# Mutating a minibinder against an archaeal antitoxin domain

The target was an archaeal antitoxin Xre/MbcA/ParS-like toxin-binding domain-containing protein.

Target sequence: MYIDDLLKQDKFKELDTFLSEEMHKYAGNDLVKQMLKIWESEASARNWFYSKIIALGNKRPYDFCKEGKIKEVSNLLGRIEHGVYS

Starting binder sequence: EKKKVKLTREEAIELLKELIEAFEEEVDEREKEAVEDGDSKKIIEVTKEELDLVRARLKAIEKGGDEDEDDVYIVLYKALVIARRFRSLV

Structure prediction before any mutation:
Amino acid sequence: MYIDDLLKQDKFKELDTFLSEEMHKYAGNDLVKQMLKIWESEASARNWFYSKIIALGNKRPYDFCKEGKIKEVSNLLGRIEHGVYS
Amino acid sequence: EKKKVKLTREEAIELLKELIEAFEEEVDEREKEAVEDGDSKKIIEVTKEELDLVRARLKAIEKGGDEDEDDVYIVLYKALVIARRFRSLV
């Protein structure tokens, strides 16, 4: 039950907002639209964006976008959208 | 310069440690309660593996291994996501 009190802190809402802003900054509007189409929520898109992805060589979409490789992330989302589970 | 999260790097590290410790206690407590339930046991095992990855990332950050200034916040966020999911499932 201590964990529930910890998770309610406003600091975590601020963290959610900050990381959404960073995601939008580095991904750009078009990629964010793609992510929201596929993942269906801001929270799910954030989780994916900051997770290591095998198809990206165990790097994060965040890492690719910071390096300017947004197109490679967009291509991966296109493959996911067209029925490749994994 | 752009808006930054109000947490400093040091505050984020301390919050991450507190979250890891509280979450480990919760996982251990649920493990003792759910020994006979195979589905809960699998969720706990997966969660422990995820927590180990978070701890490894924290250790690297404390050593200055990653130079991305936002890494500590991302690792804290990953711990938060894992904890939120665990609380919703168990």
């Amino acid at each position: 039950m201590y964990i529930d009190d910890l998770l309610k802190q406003d600091k975590f809402k601020e963290l959610d907002t900050f990381l959404s802003e960073e995601m939008h900054k580095y991904a750009g509007n078009d990629l964010v639209k793609q992510m929201l189409k596929i993942w269906e929520s801001e929270a799910s898109a954030r989780n994916w964006f900051y997770s290591k992805i095998i198809a990206l060589g165990n790097k994060r979409p965040y890492d690719f976008c910071k390096e300017g490789k947004i197109k490679e992330v967009s291509n991966l989302l296109g493959r996911i959208e067209h029925g490749v589970y994994s | 310069e752009k808006k930054k999260v109000k947490l400093t790097r040091e505050e984020a590290i301390e919050l991450l440690k507190e979250l890891i410790e509280a979450f480990e206690e919760e996982v251990d407590e649920r493990e003792k309660e759910a020994v006979e339930d195979g589905d809960s046991k699998k969720i706990i095992e997966v969660t422990k593996e995820e927590l180990d990855l978070v701890r490894a990332r924290l250790k690297a950050i404390e050593k200055g291994g990653d130079e991305d200034e936002d890494d500590v916040y991302i690792v804290l966020y990953k711990a938060l996501v894992i904890a939120r999911r665990f609380r919703s499932l168990v």

All structures and binding effects here were computed, and confirming them would take experiments.

Design 1. D70V+L80S changed two residues in the binder's third helix. Asp70 had rested against target Phe18, near the like-charged Glu22, and Leu80 against target Phe12. Predicted binding was essentially unchanged, so the starting design remained the parent, the sequence from which the next design was made. Val70 and Ser80 kept the aromatic contacts, suggesting that neither original side chain was essential.

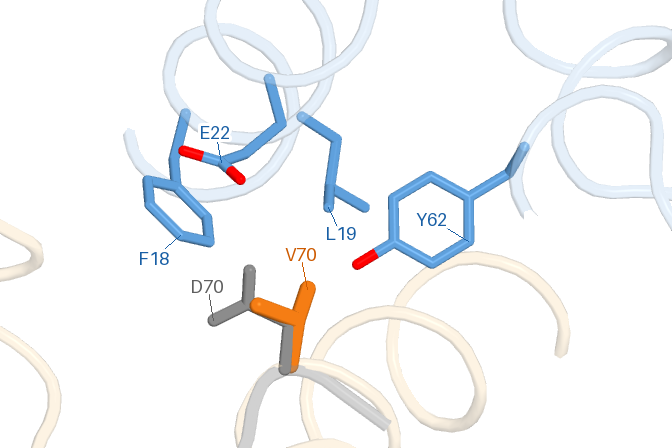
D70V beside target Phe18, Leu19, Glu22 and Tyr62, with the old side chain gray, the new one orange and target residues blue. Each close-up shows one of several predicted models, with close polar atoms joined by dashes; a bond that most other predictions lack is treated as absent in the text.

Design 2. Y77K+L80F also altered the third helix. Tyr77 had contacted target Leu15, Leu19, Arg46 and Tyr50, hydrogen-bonding to Arg46, while Leu80 met Phe12. The pair scored far below the parent and was discarded. No reliable bound arrangement emerged. Lysine may have put positive charge among leucines and near an arginine, or phenylalanine may have crowded Phe12.

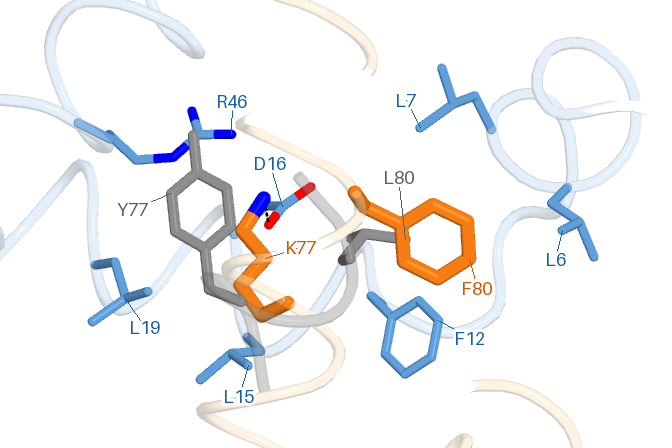
Y77K+L80F with target Phe12, Leu15, Leu19, Arg46 and nearby residues.

Design 3. K6S+K78E replaced loop residue Lys6, which grazed target Glu14, and third-helix Lys78, which hydrogen-bonded to target Asn47 and Ser51. The mutations were predicted to be tolerated, and the parent stayed. Ser6 hydrogen-bonded to Glu14, including through the backbone, while Glu78 only brushed Tyr50 and Arg60. New and lost bonds may have offset each other.

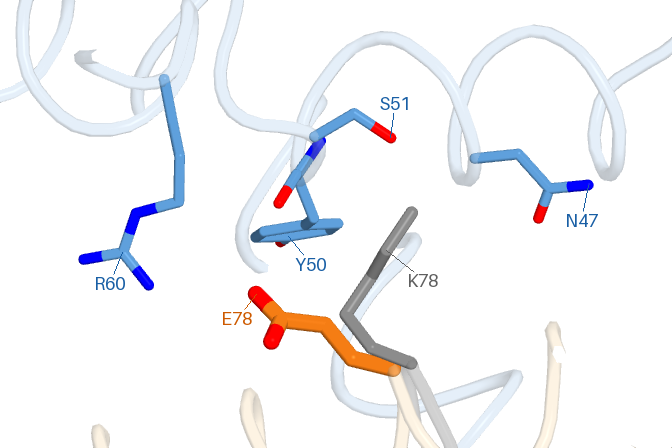
K78E near target Asn47, Tyr50, Ser51 and Arg60.

Design 4. L19F+Y77F enlarged first-helix Leu19, which touched target Leu6, and removed the hydroxyl from Tyr77, the partner of target Arg46. A large predicted loss followed, and the pair was dropped. The binder again lacked a dependable placement. Both Tyr77 replacements had now fared badly, hinting that its ring and hydroxyl mattered together, though crowding by Phe19 could also explain this result.

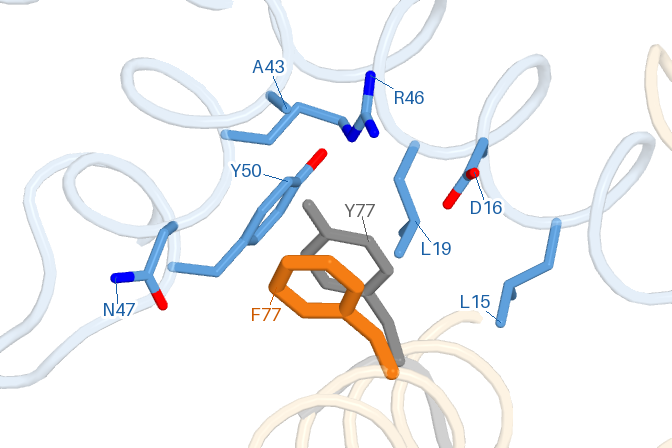
Y77F among target Leu15, Leu19, Arg46, Asn47, Tyr50 and their neighbors.

Design 5. K6I+E26Q changed Lys6, beside target Glu14, and first-helix Glu26, which lay against target Ile3. The design scored level with the parent and was not kept. Ile6 contacted Lys11 and Glu14, and Gln26 still met Ile3. That contact probably depended on the carbon portion shared by glutamate and glutamine more than on charge.

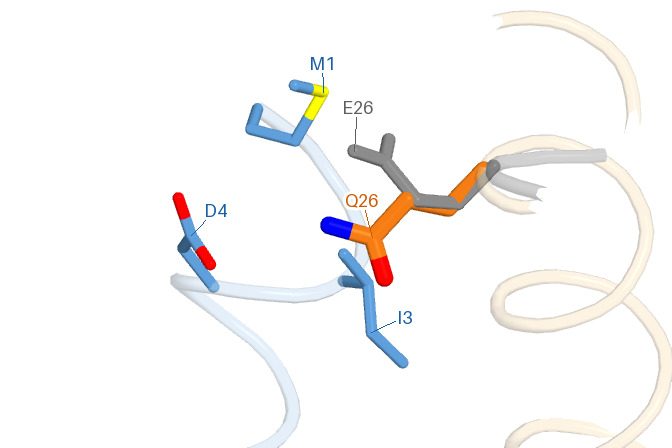
E26Q beside target Met1, Ile3 and Asp4.

Design 6. E18V+D70M replaced two acids: first-helix Glu18, against target Leu6, and Asp70, against target Phe18 and near Glu22. Predicted affinity increased, making this the new parent. Val18 kept the Leu6 contact, and Met70 reached Phe18, Glu22 and Tyr62, although binder Asp68 lost a hydrogen bond to Tyr62. Nonpolar side chains plausibly suited these hydrophobic neighbors. Since removing the charge at 70 had brought no gain in design 1, methionine's reach or Val18 may have made the difference.

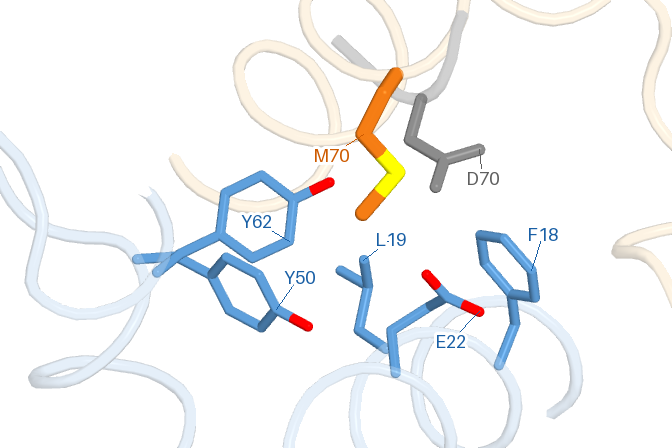
D70M with target Phe18, Leu19, Glu22, Tyr50 and Tyr62.

Design 7. E29L+D71T changed first-helix Glu29, which had no lasting contact with the target, and third-helix Asp71, which formed a salt bridge with target Arg60. Predicted binding was about the same, and the parent was retained. Neither new residue engaged the target. The bridge seemed dispensable, perhaps because water competes well for charged groups.

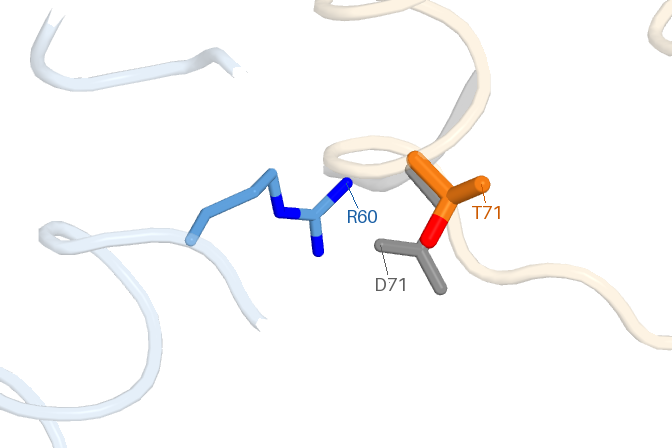
D71T and target Arg60.

Design 8. V5M+K6S altered the binder's N-terminal loop, where Val5 touched target Phe18 and Lys6 lay against target Glu14. The pair was predicted to be advantageous and became the parent. Met5 spanned Glu14, Leu15 and Phe18, and Ser6 made the Glu14 hydrogen bonds seen in design 3. Binder Asp68 regained its bond to Tyr62, while binder Tyr73 lost touch with Leu15. Broader packing and polar anchoring may have secured the loop, but neither mutation was tested alone.

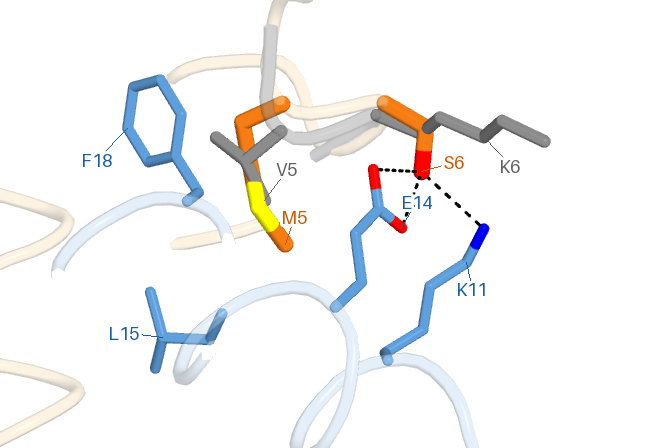
V5M+K6S beside target Lys11, Glu14, Leu15 and Phe18.

Design 9. L7D+A22W changed loop residue Leu7, in faint contact with target Lys11, and first-helix Ala22, against target Tyr2. Predicted affinity decreased sharply, and the pair was set aside. Asp7 made no persistent contact, and Trp22 met Ile3 instead of Tyr2. The binder also lost the bonds from Ser6 to Glu14 and the contact from Glu26 to Ile3. Aspartate may have unsettled the loop, while tryptophan may have displaced the helix.

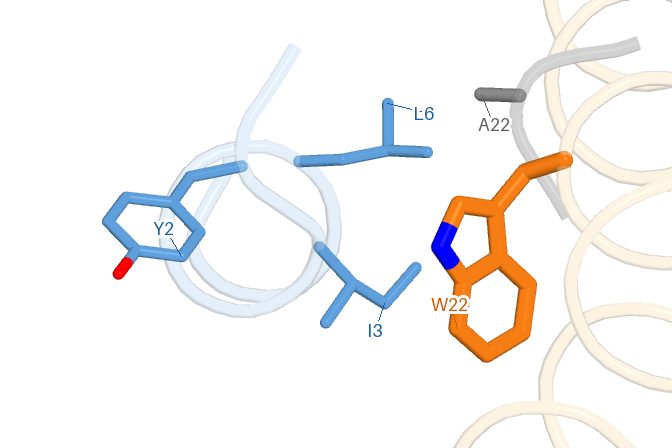
A22W near target Tyr2, Ile3 and Leu6.

Design 10. K2S+K48R replaced N-terminal Lys2, salt-bridged to target Glu22, and second-helix Lys48, which stood clear of the target. There was no clear predicted gain or loss, so the parent stayed. Ser2 only skimmed Glu22, and Arg48 found no partner. A salt bridge from a presumably mobile chain end appeared to contribute little.

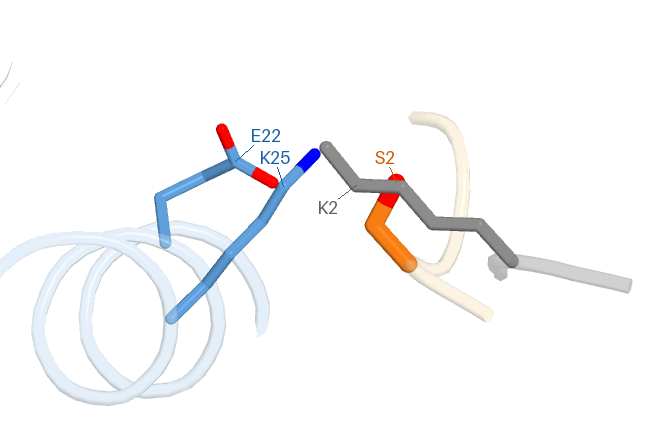
K2S with target Glu22 and Lys25.

Design 11. R30M+R87L changed first-helix Arg30, with no stable target partner, and third-helix Arg87, which touched target Ile3 and formed a salt bridge with Asp4. The mutations were predicted to be tolerated but were not carried forward. Met30 remained unengaged, and Leu87 preserved only the Ile3 contact. Nonpolar packing there may have been sufficient.

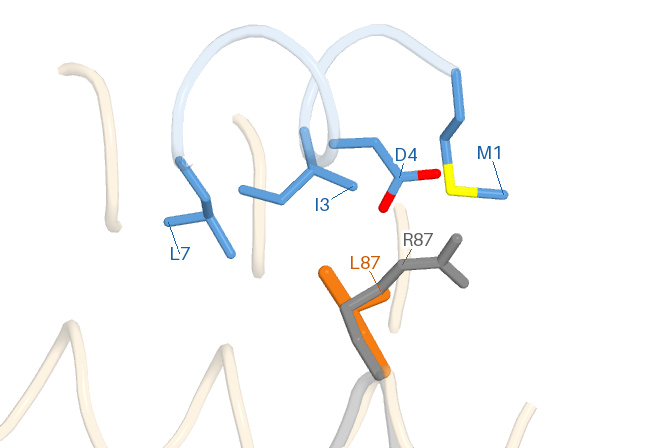
R87L beside target Met1, Ile3, Asp4 and Leu7.

Design 12. A22F+D68N enlarged Ala22, next to target Tyr2, and neutralized loop residue Asp68, which rested on and hydrogen-bonded to target Tyr62 and paired with Lys66. Predicted binding was reduced, and the parent was kept. Phe22 touched Tyr2 and Ile3, but binder Val18 and Glu26 lost their contacts with Leu6 and Ile3, and Asn68 disengaged. As in design 9, bulk at 22 may have pushed the helix away, though losing Asp68's interactions could also have contributed.

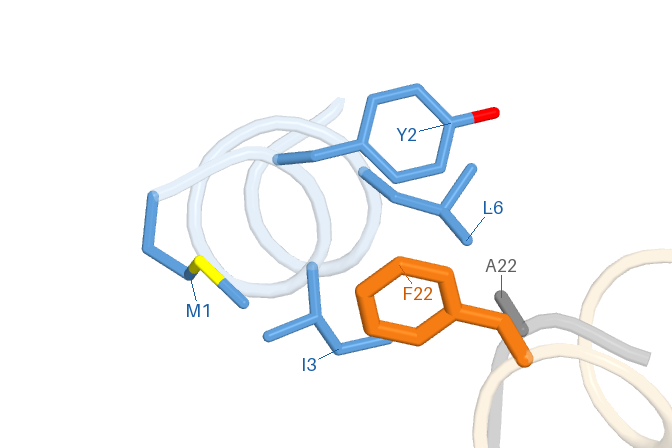
A22F near target Met1, Tyr2, Ile3 and Leu6.

Design 13. R30E+I74V reversed the charge of the unengaged Arg30 and shortened third-helix Ile74, which contacted target Tyr50 and Tyr62. The design scored below the parent and was dropped. Glu30 had no partner, Val74 reached only Tyr50, and binder Asp68 lost its hydrogen bond to Tyr62. Valine probably underfilled the space by the tyrosines, although an indirect effect of Glu30 was not excluded.

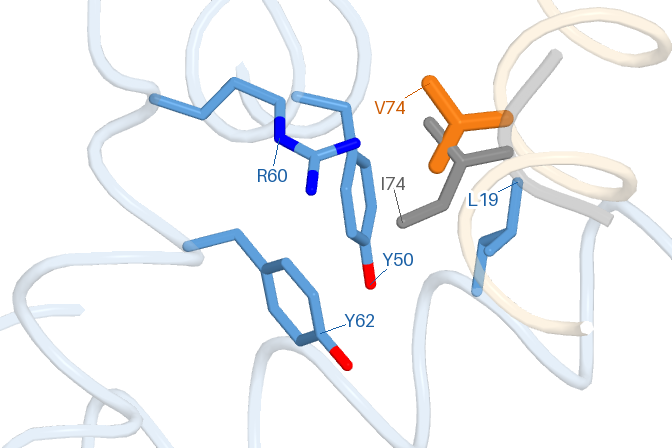
I74V with target Leu19, Tyr50, Arg60 and Tyr62.

Design 14. M70W+A83F put aromatic rings into the third helix, where Met70 touched target Phe18, Glu22 and Tyr62, and Ala83 touched target Leu7. This was predicted to be severely damaging and was not adopted. Trp70 retained only Phe18. Phe83 met Ile3 as well as Leu7, but binder Glu26 lost Ile3 and binder Tyr73 lost Phe18. One or both rings likely disturbed an already close fit.

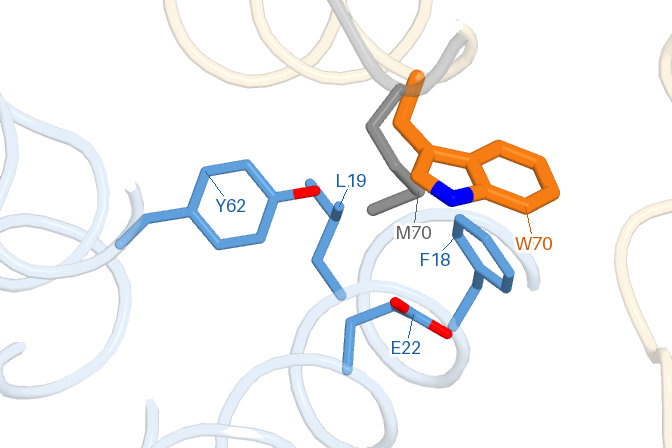
M70W beside target Phe18, Leu19, Glu22 and Tyr62.

Design 15. L19M+R87A replaced Leu19, now against target Leu6 and Phe12, and Arg87, the partner of target Ile3 and Asp4. The result was a predicted loss, leaving the parent in place. Met19 kept both contacts, whereas Ala87 lost Ile3 and only grazed Asp4 and Leu7. Because leucine at 87 had been tolerated without the salt bridge, lost packing was the likelier cost there. Methionine's flexibility may also have mattered.

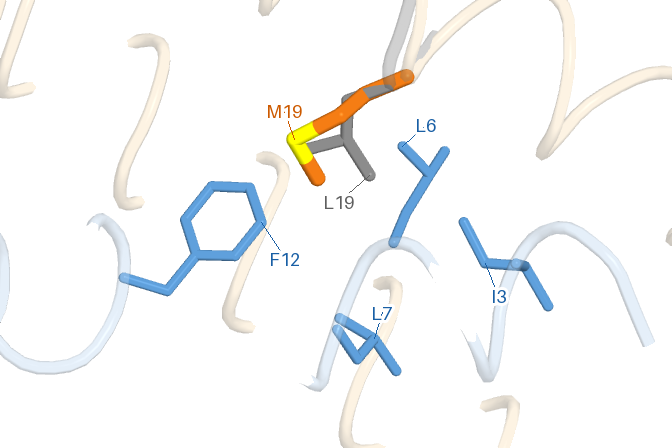
L19M among target Ile3, Leu6, Leu7 and Phe12.

Design 16. E45K+K59E reversed two charges in the second helix, where neither residue maintained contact with the target. Predicted binding was effectively unchanged, and the parent was retained. Both replacements also stayed off the interface, which probably explained their lack of effect.

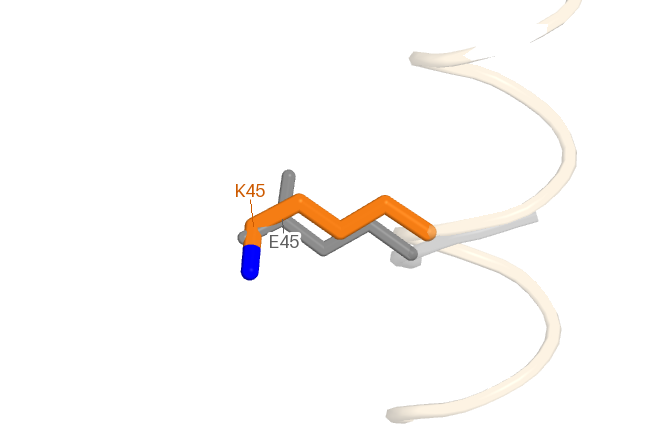
E45K, with no target residue near enough to be drawn.

The best design overall was design 8, which carried V5M+K6S+E18V+D70M and scored far above the starting binder, with a confidently predicted interface.

Final binder sequence: EKKKMSLTREEAIELLKVLIEAFEEEVDEREKEAVEDGDSKKIIEVTKEELDLVRARLKAIEKGGDEDEMDVYIVLYKALVIARRFRSLV

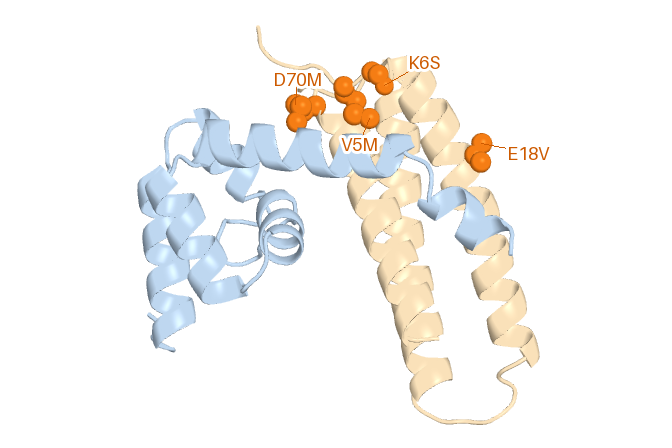
The whole final complex, with the target pale blue, the binder pale orange and side chains that differ from the start as orange spheres.

The predictions favor a closely fitted, largely nonpolar interface, though paired mutations leave individual contributions uncertain. Around target Phe18, they favor flexible methionines at binder positions 5 and 70, with Ser6 hydrogen-bonding to target Glu14. On the first helix, they favor aliphatic Val18 and Leu19 against target Leu6, and a small Ala22 beside Tyr2. On the third, they favor keeping Ile74 against target Tyr50 and Tyr62, Tyr77 for both packing and its bond to Arg46, a small Ala83, and a side chain at 87 long enough to reach Ile3.

The salt bridges from binder positions 2, 71 and 87 appear optional, while Asp68 is safer kept. The predictions caution against replacing Tyr77, shortening 74, cutting 87 back to alanine, putting an acid at 7, or introducing bulky aromatics at 19, 22, 70, 80 or 83.